A phenylalanine in a surface loop, with a leucine nearby and glutamates on the adjoining helix and strand, marked this site on the sugar phosphate isomerase YwlF from the Terrabacteria group. The binder was a nanobody of 112 residues. Nothing was measured: every structure and every effect on binding came from a structure prediction model.

Target sequence: MKIALGSDHGGFVLKEEIKGHLLAKGYEVEDFGCYSLDSVDYNEAAISVSEGVASGLFNRGILVCGTGIGMSIMANKVKGIRAALVHDLFTAKATREHNDTNVLTMGGRVIGGGLALDIVDTWLETEFSNAERHLRRITKINNY

Starting nanobody: EVQLVESGGGLVQAGGSLRLSCVASGIILSKILVAWYRQPPGNERDWVATILKKTIKYADSVKGRFTVSRDNAKNTLYLQMNSLEPEDTATYYCWDRRNDIWGQGTLVTVSS

Co-folded model of the target and the binder:
Amino acid sequence: MKIALGSDHGGFVLKEEIKGHLLAKGYEVEDFGCYSLDSVDYNEAAISVSEGVASGLFNRGILVCGTGIGMSIMANKVKGIRAALVHDLFTAKATREHNDTNVLTMGGRVIGGGLALDIVDTWLETEFSNAERHLRRITKINNY
Amino acid sequence: EVQLVESGGGLVQAGGSLRLSCVASGIILSKILVAWYRQPPGNERDWVATILKKTIKYADSVKGRFTVSRDNAKNTLYLQMNSLEPEDTATYYCWDRRNDIWGQGTLVTVSS
């Protein structure tokens, strides 16, 4: 599984923690920035990760900013992306099972690394249910 | 204004090699997703390869024979085509996904 990562400065520390975790678990990871705590707009990282996922270069994307909200909004502007802002384990599982989300967003100022890593693991390891009703709804989202 | 210009097409014998270039203006290729497509005569465009930063993916039909590279100083994308076969005959295009801009194409003809 190939994973694209991105952050702004507000998500940088958490993104680096996630990156180390994923590499230690043997995932293939590409980091699209940012690369320091210097202030930067989240838009470029969000677009790069989302385009990489939408084009099939990556299976999943993970985007982190201060709250995760801007990342979710920007990622969902890219056709083919279903991005979910997730700060708990229940929705980490549900968004995969029901919505087949391909981009995860989180806020580095909202949750700590322990919960964030558990959310990441849950989200990556949970399969889409393939239930007819969910597939139908996802098709409507993709074609909007 | 964003512009992509392909070149390097021509006639080549089967088993031969050819290198295509895509020169960009108005955008920085190293910062965007760019793809190579080809359109065989009388057919739809087929995906060939995609590049985003360091990540490259190839269509199965060209994997191991074609190589994508980029010269950032010249803002140029390359497609090195080796072990060419007659079914590789097509007009080759580069595509800027973000702006939905195509080049004019460059014709490659592979004779048997």
């Amino acid at each position: 599984m190939k994973i694209a990562l991105g952050s702004d400065h507000g998500g940088f520390v958490l993104k680096e923690e996630i990156k180390g975790h994923l590499l230690a678990k043997g995932y293939e990871v590409e980091d699209f920035g940012c690369y320091s705590l210097d202030s930067v707009d989240y838009n470029e990282a969000a677009i790069s990760v989302s385009e990489g996922v939408a084009s099939g270069l990556f299976n999943r994307g993970i985007l982190v900013c201060g709250t995760g909200i801007g990342m979710s909004i920007m990622a969902n502007k890219v056709k083919g992306i279903r991005a979910a802002l997730v700060h708990d384990l229940f929705t980490a599982k549900a968004t995969r099972e029901h919505n087949d989300t391909n981009v995860l967003t989180m806020g580095g100022r909202v949750i700590g690394g322990g919960l964030a890593l558990d959310i990441v693991d849950t989200w990556l390891e949970t399969e889409f249910s393939n239930a007819e009703r969910h597939l139908r709804r996802i098709t409507k989202i993709n074609n909007y | 204004e964003v512009q992509l210009v392909e070149s390097g097409g021509g006639l080549v014998q089967a088993g031969g090699s050819l290198r295509l270039s895509c020169v960009a203006s108005g955008i920085i290729l190293s910062k965007i997703l760019v793809a190579w497509y080809r359109q065989p005569p009388g057919n739809e465009r087929d995906w060939v390869a995609t590049i985003l930063k360091k990540t490259i993916k190839y269509a199965d039909s060209v994997k191991g024979r074609f190589t994508v590279s980029r010269d950032n100083a010249k803002n140029t994308l390359y497609l090195q085509m080796n072990s060419l076969e007659p079914e590789d005959t097509a007009t080759y295009y580069c595509w800027d996904r973000r702006n939905d801009i195509w080049g004019q194409g460059t014709l490659v003809t592979v004779s048997s």

Numbering ran sequentially along each chain, not by an antibody scheme. Mutations were always in the nanobody, and the residues they touched belonged to the target. Each variant was built on, and compared with, the best design up to that point, called the reference.

The first variant combined Leu33 to Met in CDR1 with Leu52 to Glu in CDR2. Leu33 had rested against the target's Glu51, and Leu52 against Phe32 and Leu57. According to the prediction, the variant bound far worse than the reference. No reliable pose emerged. A carboxylate probably suited that hydrophobic patch poorly, though the methionine may have contributed.

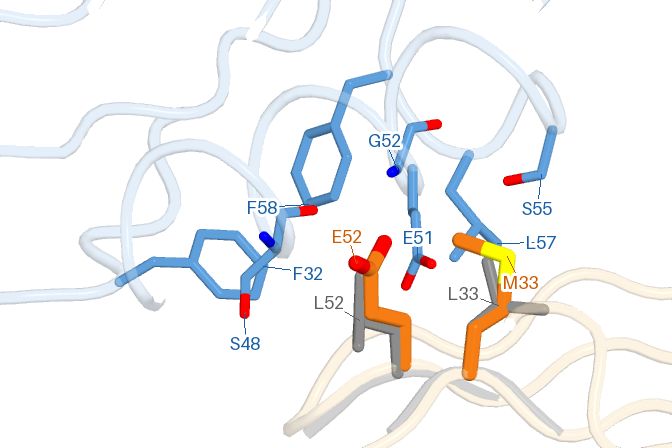
Leu52 to Glu and Leu33 to Met, laid onto the earlier pose near target Phe32, Glu51 and Leu57, with old side chains gray, new ones orange and target residues blue. The close-ups each come from a single predicted structure, whose polar contacts are dashed; the description keeps to bonds found in a majority of the models.

Lys31 to His in CDR1 was paired with Lys53 to Phe in CDR2. Lys31 had only grazed Glu44 and Ser48, while Lys53 lay against Phe32 and hydrogen-bonded to Tyr35. Predicted affinity was much lower. The model could not place the nanobody with confidence, perhaps because two positive charges had gone from beside an acidic surface.

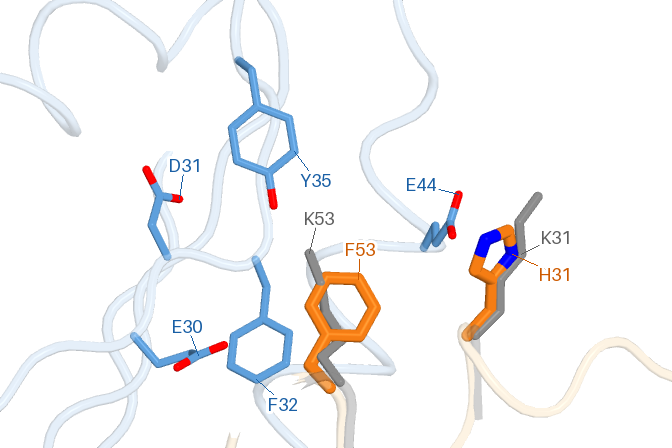
Lys53 to Phe and Lys31 to His, superimposed on the earlier pose near target Phe32, Tyr35 and Glu44.

Arg98 to Glu reversed the charge of a CDR3 residue that formed a salt bridge with Glu51. The mutation appeared highly detrimental to modelled binding. It left no dependable pose, most likely because attraction to the target's glutamate had become repulsion.

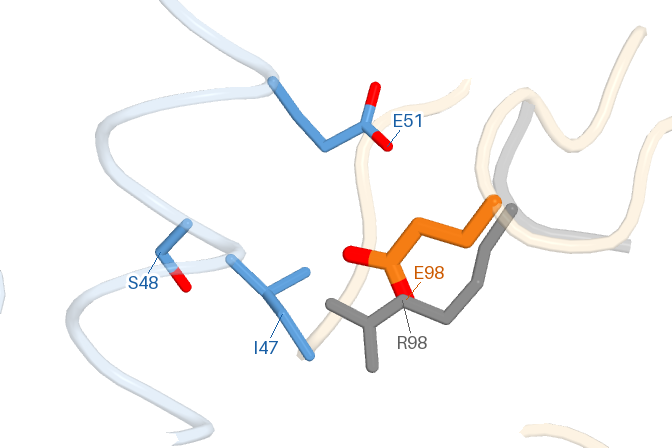
Arg98 to Glu beside target Ile47, Ser48 and Glu51.

Leu33 to Val shortened the side chain that lay on Glu51. The model had this variant binding better than the reference. Val33 kept that contact and added Ser55, and the nanobody's Arg98 now also packed against Glu51, although its Leu52 lost touch with Leu57. The compact, branched residue may have sat more comfortably against the helix. This became the reference.

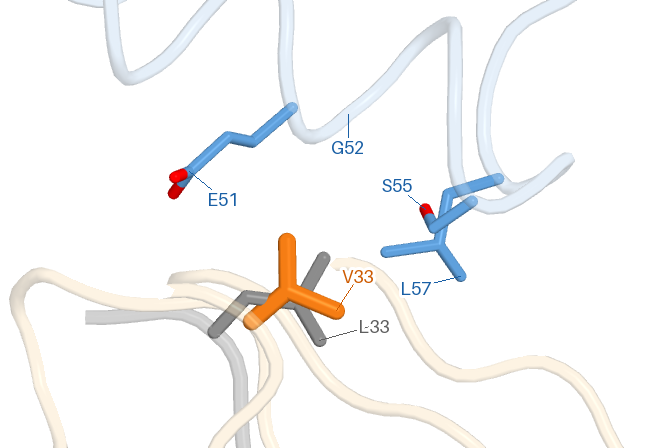
Leu33 to Val beside target Glu51, Ser55 and Leu57.

Thr55 to Tyr and Lys57 to Phe put two aromatic rings into CDR2. Thr55 had hydrogen-bonded to Glu30 and leaned on Leu57 and Phe58, while Lys57 by now only brushed Gly56 and Leu57. Computed affinity fell steeply. With no credible pose to inspect, the loss could not be assigned to either ring.

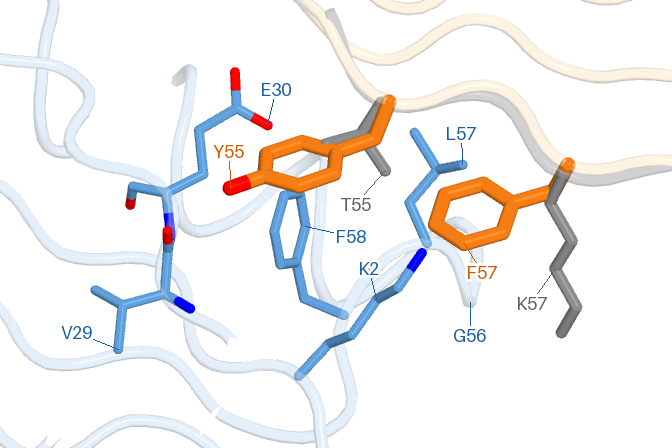
Thr55 to Tyr and Lys57 to Phe, laid onto the earlier pose near target Glu30, Gly56, Leu57 and Phe58.

Thr55 to Trp replaced the same partner of Glu30, Leu57 and Phe58, together with Ile56 to Ala at a position that scarcely reached Leu57. The pair appeared beneficial to predicted binding. Trp55 spread over Lys2, Glu28, Glu30 and Phe58 and still hydrogen-bonded to Glu30, while Ala56 stayed peripheral. An indole offers both a broad face and a hydrogen-bond donor, which plausibly suited these strands, though the two mutations were not separated.

Elsewhere in the nanobody, Lys53 traded hydrogen bonds to Tyr35 and the Asp31 backbone for a salt bridge with Glu30, and the Lys54 backbone lost its bond to Glu30. Leu52 regained Leu57, and Arg97 bonded to the backbone of Lys79. Both mutations were carried forward.

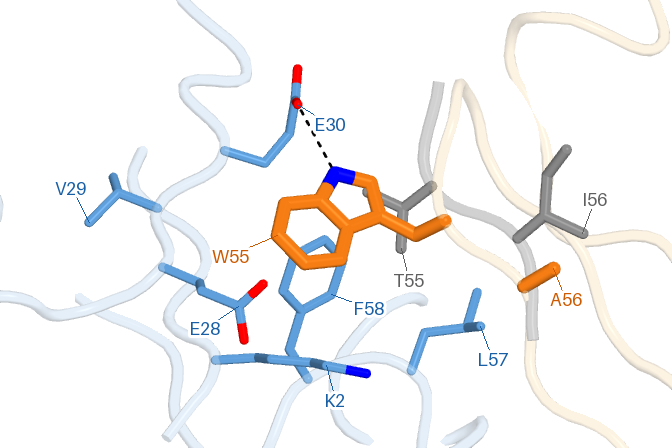
Thr55 to Trp and Ile56 to Ala beside target Lys2, Glu28, Glu30, Leu57 and Phe58.

Trp55 to Tyr changed only the ring covering Lys2, Glu28, Glu30 and Phe58. The variant was predicted to bind far more weakly than the reference. Tyr55 kept Phe58 and the hydrogen bond to Glu30 but did not reach Lys2 or Glu28. This suggested that the size and shape of the indole mattered, beyond its being an aromatic donor.

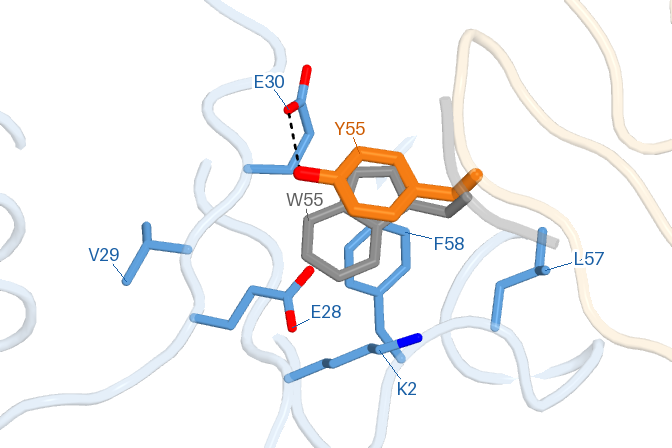
Trp55 to Tyr beside target Lys2, Glu28, Glu30 and Phe58.

Lys53 to Phe, Trp55 to His and Lys57 to Phe came together. Lys53 had lain on Phe32 and paired with Glu30, Trp55 had covered the strands, and Lys57 had hardly touched Gly56 and Leu57. Modelled affinity was far lower. The nanobody shifted, putting Phe53 on Ile47 and Ser48, His55 on Phe32, and Phe57 on Glu30, Phe32, Leu57 and Phe58, while its Arg98 lost a salt bridge to Glu44. The new packing apparently could not replace the old anchors.

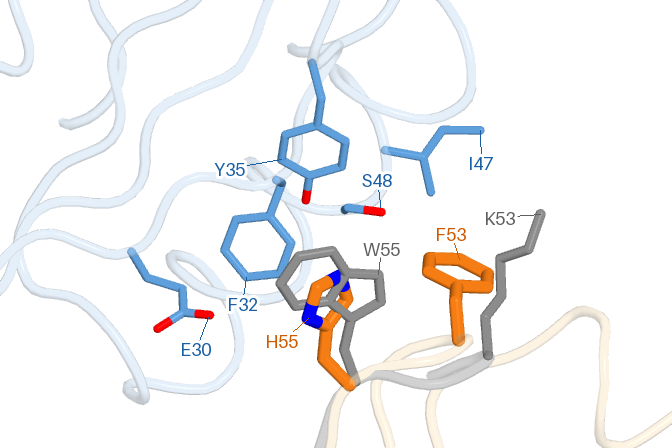
Trp55 to His and Lys53 to Phe, with the old binder laid onto the new pose, near target Glu30, Phe32, Ile47 and Ser48.

Lys31 to Tyr and Lys53 to Asn replaced a marginal contact with Ser48 and the partner of Glu30 and Phe32. The combination appeared very damaging to computed binding. The pose moved again: Asn53 hydrogen-bonded to Glu44 and Ser48, Tyr31 skimmed Ile47 and Glu51, and the nanobody's Trp55 left Lys2 and Glu28 for Phe32 and Leu57. Either lysine may have helped to hold the earlier orientation.

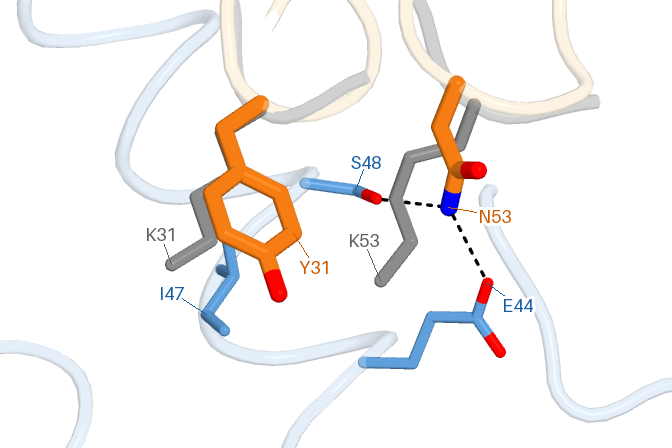
Lys53 to Asn and Lys31 to Tyr, with the old binder laid onto the new pose, near target Glu44, Ile47 and Ser48.

Leu52 to Asp accompanied Arg97 to Lys in CDR3. Leu52 had packed against Phe32 and Leu57, and Arg97 had bonded to the Lys79 backbone. According to the prediction, binding was much weaker, and no convincing complex formed. The lysine preserved a charge, so the acid on the hydrophobic patch was the likelier cause.

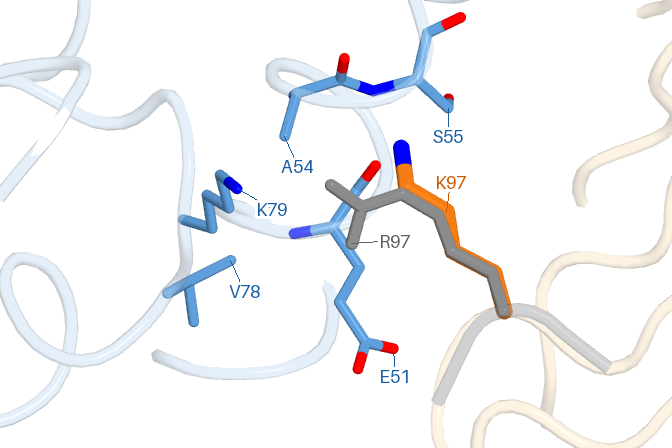
Arg97 to Lys, superimposed on the earlier pose near target Glu51, Ala54 and Lys79.

Lys31 to Leu, on its own, altered a residue that just reached Ser48. Expected affinity dropped sharply. Leu31 was equally marginal, and the salt bridge with Glu51 passed from the nanobody's Arg98 to its Arg97. The contacts did not explain so large a loss, although the lysine may have attracted the acidic surface from a distance.

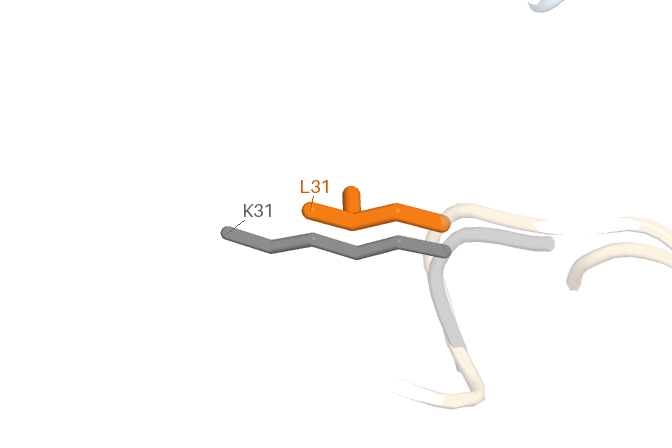
Lys31 to Leu, with no target residue close enough to be drawn.

Leu52 to Gly and Lys53 to Leu changed two neighbours that both lay on Phe32, the first also touching Leu57 and the second pairing with Glu30. They appeared severely detrimental to predicted binding. The model settled on no trustworthy pose. Lost packing, a lost charge and a more flexible loop were all possible causes.

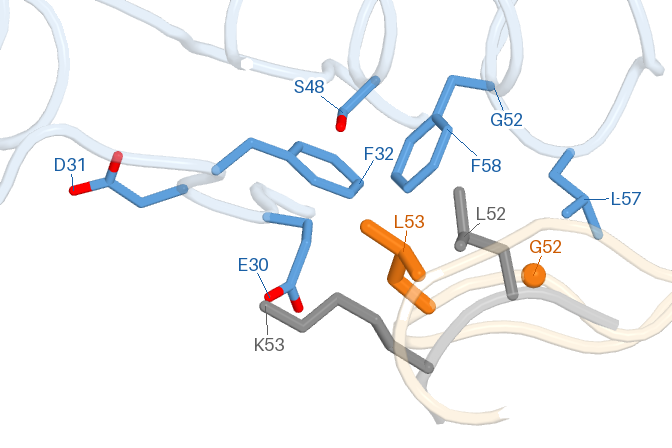
Lys53 to Leu and Leu52 to Gly, laid onto the earlier pose near target Glu30, Phe32 and Leu57.

Thr50 to Asn in CDR2 was combined with Ala56 to Ile, which restored the starting residue. Thr50 had rested on Leu57, which Ala56 barely met. The variant was modelled as binding better than the reference. Asn50 stayed on Leu57 and added a hydrogen bond to the Ser55 backbone, a plausible source of the gain, since Ile56 remained at the margin.

The nanobody's Val33 and Trp55 also reached Leu57, while its Leu52 let go of it. Its Arg97 took the Glu51 salt bridge from Arg98, so that exchange was not necessarily harmful. This became the reference.

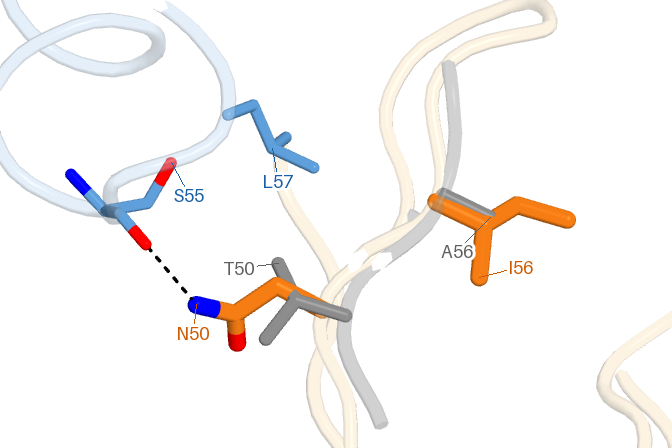
Thr50 to Asn and Ala56 to Ile beside target Ser55 and Leu57.

Ile51 to Arg in CDR2 came with Arg97 to Phe. Ile51 had only brushed Leu57, whereas Arg97 touched Ala54, paired with Glu51 and bonded to the Lys79 backbone. Predicted affinity was lower. Phe97 lay on Glu51, Ala54 and Ser55 without those polar bonds, the nanobody's Arg98 resumed pairing with Glu51, and Arg51 stayed peripheral. The rigid ring may have fitted poorly, or the new arginine may have disturbed CDR2.

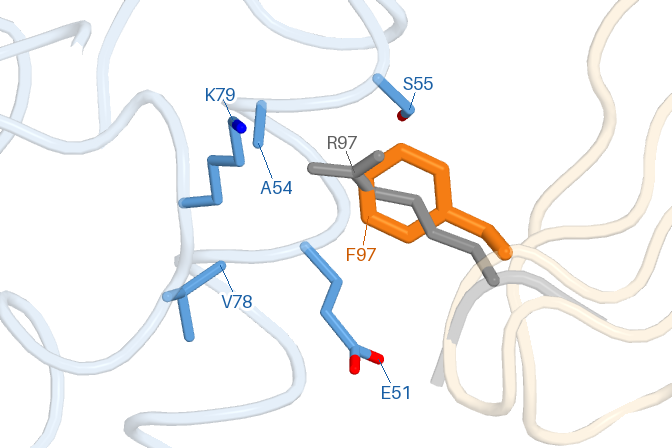
Arg97 to Phe beside target Glu51, Ala54, Ser55 and Lys79.

Ile51 to Thr, Leu52 to Met and Arg97 to Met were made at once. Ile51 had grazed Leu57, Leu52 had lain on Phe32, and Arg97 had engaged Glu51, Ala54 and Lys79. The set appeared favorable for computed binding. Met52 spanned Phe32 and Ser48, Met97 rested on Glu51, Thr51 remained marginal, and the nanobody's Arg98 recovered its salt bridge with Glu51. Flexible methionines may have followed the surface better, but no single mutation could be credited. All three were carried forward.

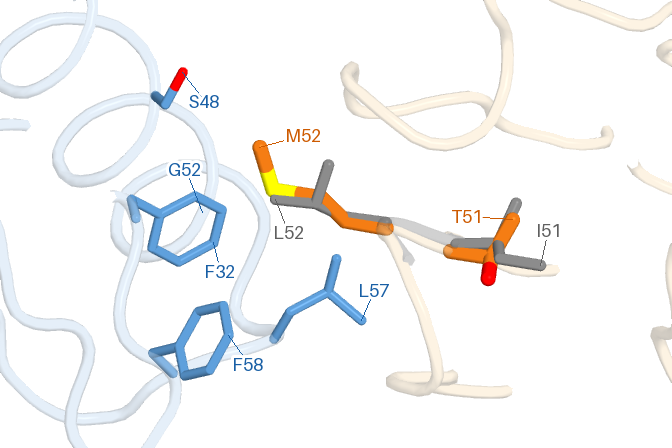
Leu52 to Met and Ile51 to Thr beside target Phe32, Ser48 and Leu57.

Thr51 to Ser and Ile56 to Asn changed two residues that scarcely touched Leu57. The prediction put binding far below that of the reference, with no reliable pose. Such slight contacts did not account for this, and the mutations may instead have altered the shape of CDR2.

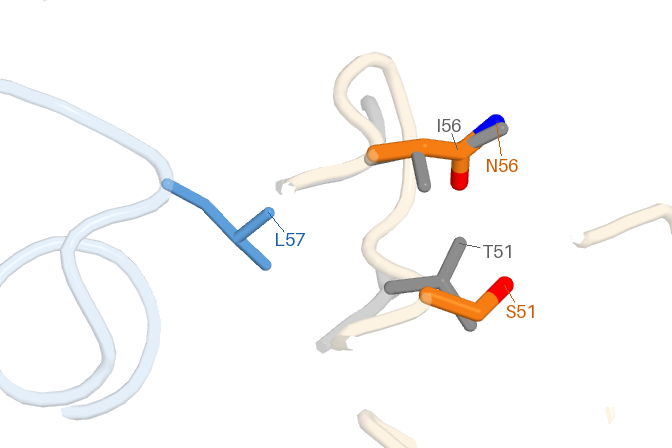
Thr51 to Ser and Ile56 to Asn, superimposed on the earlier pose near target Leu57.

Met52 to Phe was paired with Arg98 to Val. Met52 had covered Phe32 and Ser48, while Arg98 had formed salt bridges with Glu44 and Glu51 and a hydrogen bond with Ser48. Modelled affinity was much reduced, and the nanobody's placement became uncertain. Valine could make none of those polar bonds, and the ring may also have crowded the target's Phe32.

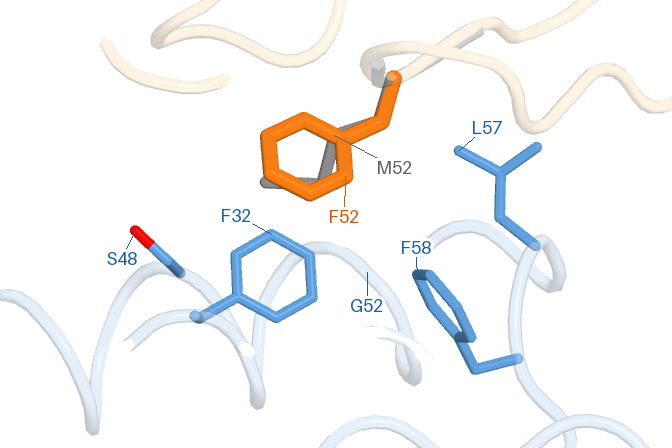
Met52 to Phe, laid onto the earlier pose near target Phe32, Ser48 and Leu57.

Lys57 to Phe, now alone, replaced a side chain that lightly brushed Gly56 and Leu57. It appeared detrimental to predicted binding. Phe57 packed against Gly56, but that small contact presumably did not repay the loss of a charged, well-solvated residue.

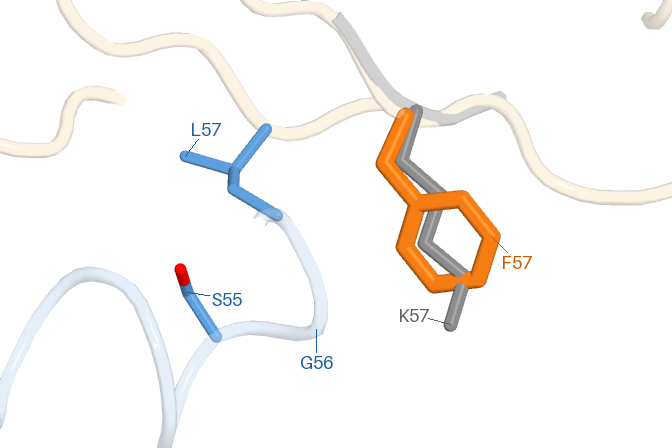
Lys57 to Phe beside target Ser55, Gly56 and Leu57.

The best design was therefore the one that introduced the two methionines. It differed from the start by Leu33 to Val, Thr50 to Asn, Ile51 to Thr, Leu52 to Met, Thr55 to Trp and Arg97 to Met, and it was predicted to bind far better, with a confidently modelled interface.

Final nanobody: EVQLVESGGGLVQAGGSLRLSCVASGIILSKIVVAWYRQPPGNERDWVANTMKKWIKYADSVKGRFTVSRDNAKNTLYLQMNSLEPEDTATYYCWDMRNDIWGQGTLVTVSS

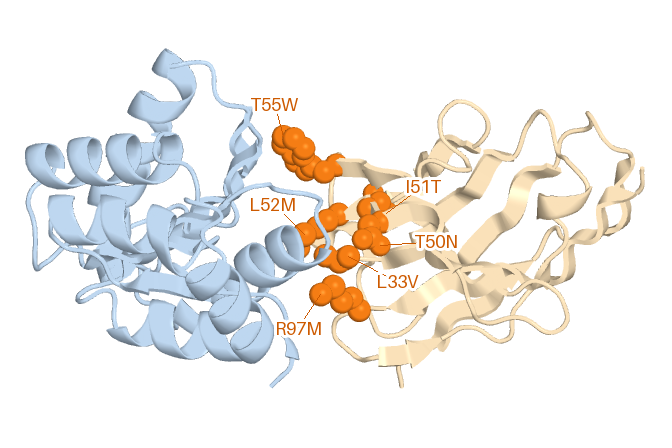
The final complex, with the target pale blue, the binder pale orange and side chains that differ from the start as orange spheres.

The predictions favored a binder that met the target's glutamates with positive charge and covered the surface between them with well-fitted side chains. Nanobody position 98 called for arginine, facing Glu44, Ser48 and Glu51, and position 53 for lysine, lying on Phe32 and pairing with Glu30. Tryptophan at 55 covered Lys2, Glu28 and Phe58 while hydrogen-bonding to Glu30. Between these anchors, the model preferred a compact valine at 33 against the helix. The best design also had asparagine at 50 bonding to the Ser55 backbone, a flexible hydrophobic residue at 52 on Phe32, and methionine at 97 on Glu51, though these arrived with other mutations.

The clearest things to avoid, as predicted, were an acid at nanobody position 98, tyrosine in place of Trp55, leucine in place of Lys31 and phenylalanine in place of Lys57. Variants with an acid, glycine or phenylalanine at 52, or without Lys53, also fared badly, always in combination. Even positions that barely touched the target, such as 31, 51 and 56, could not be assumed free to change.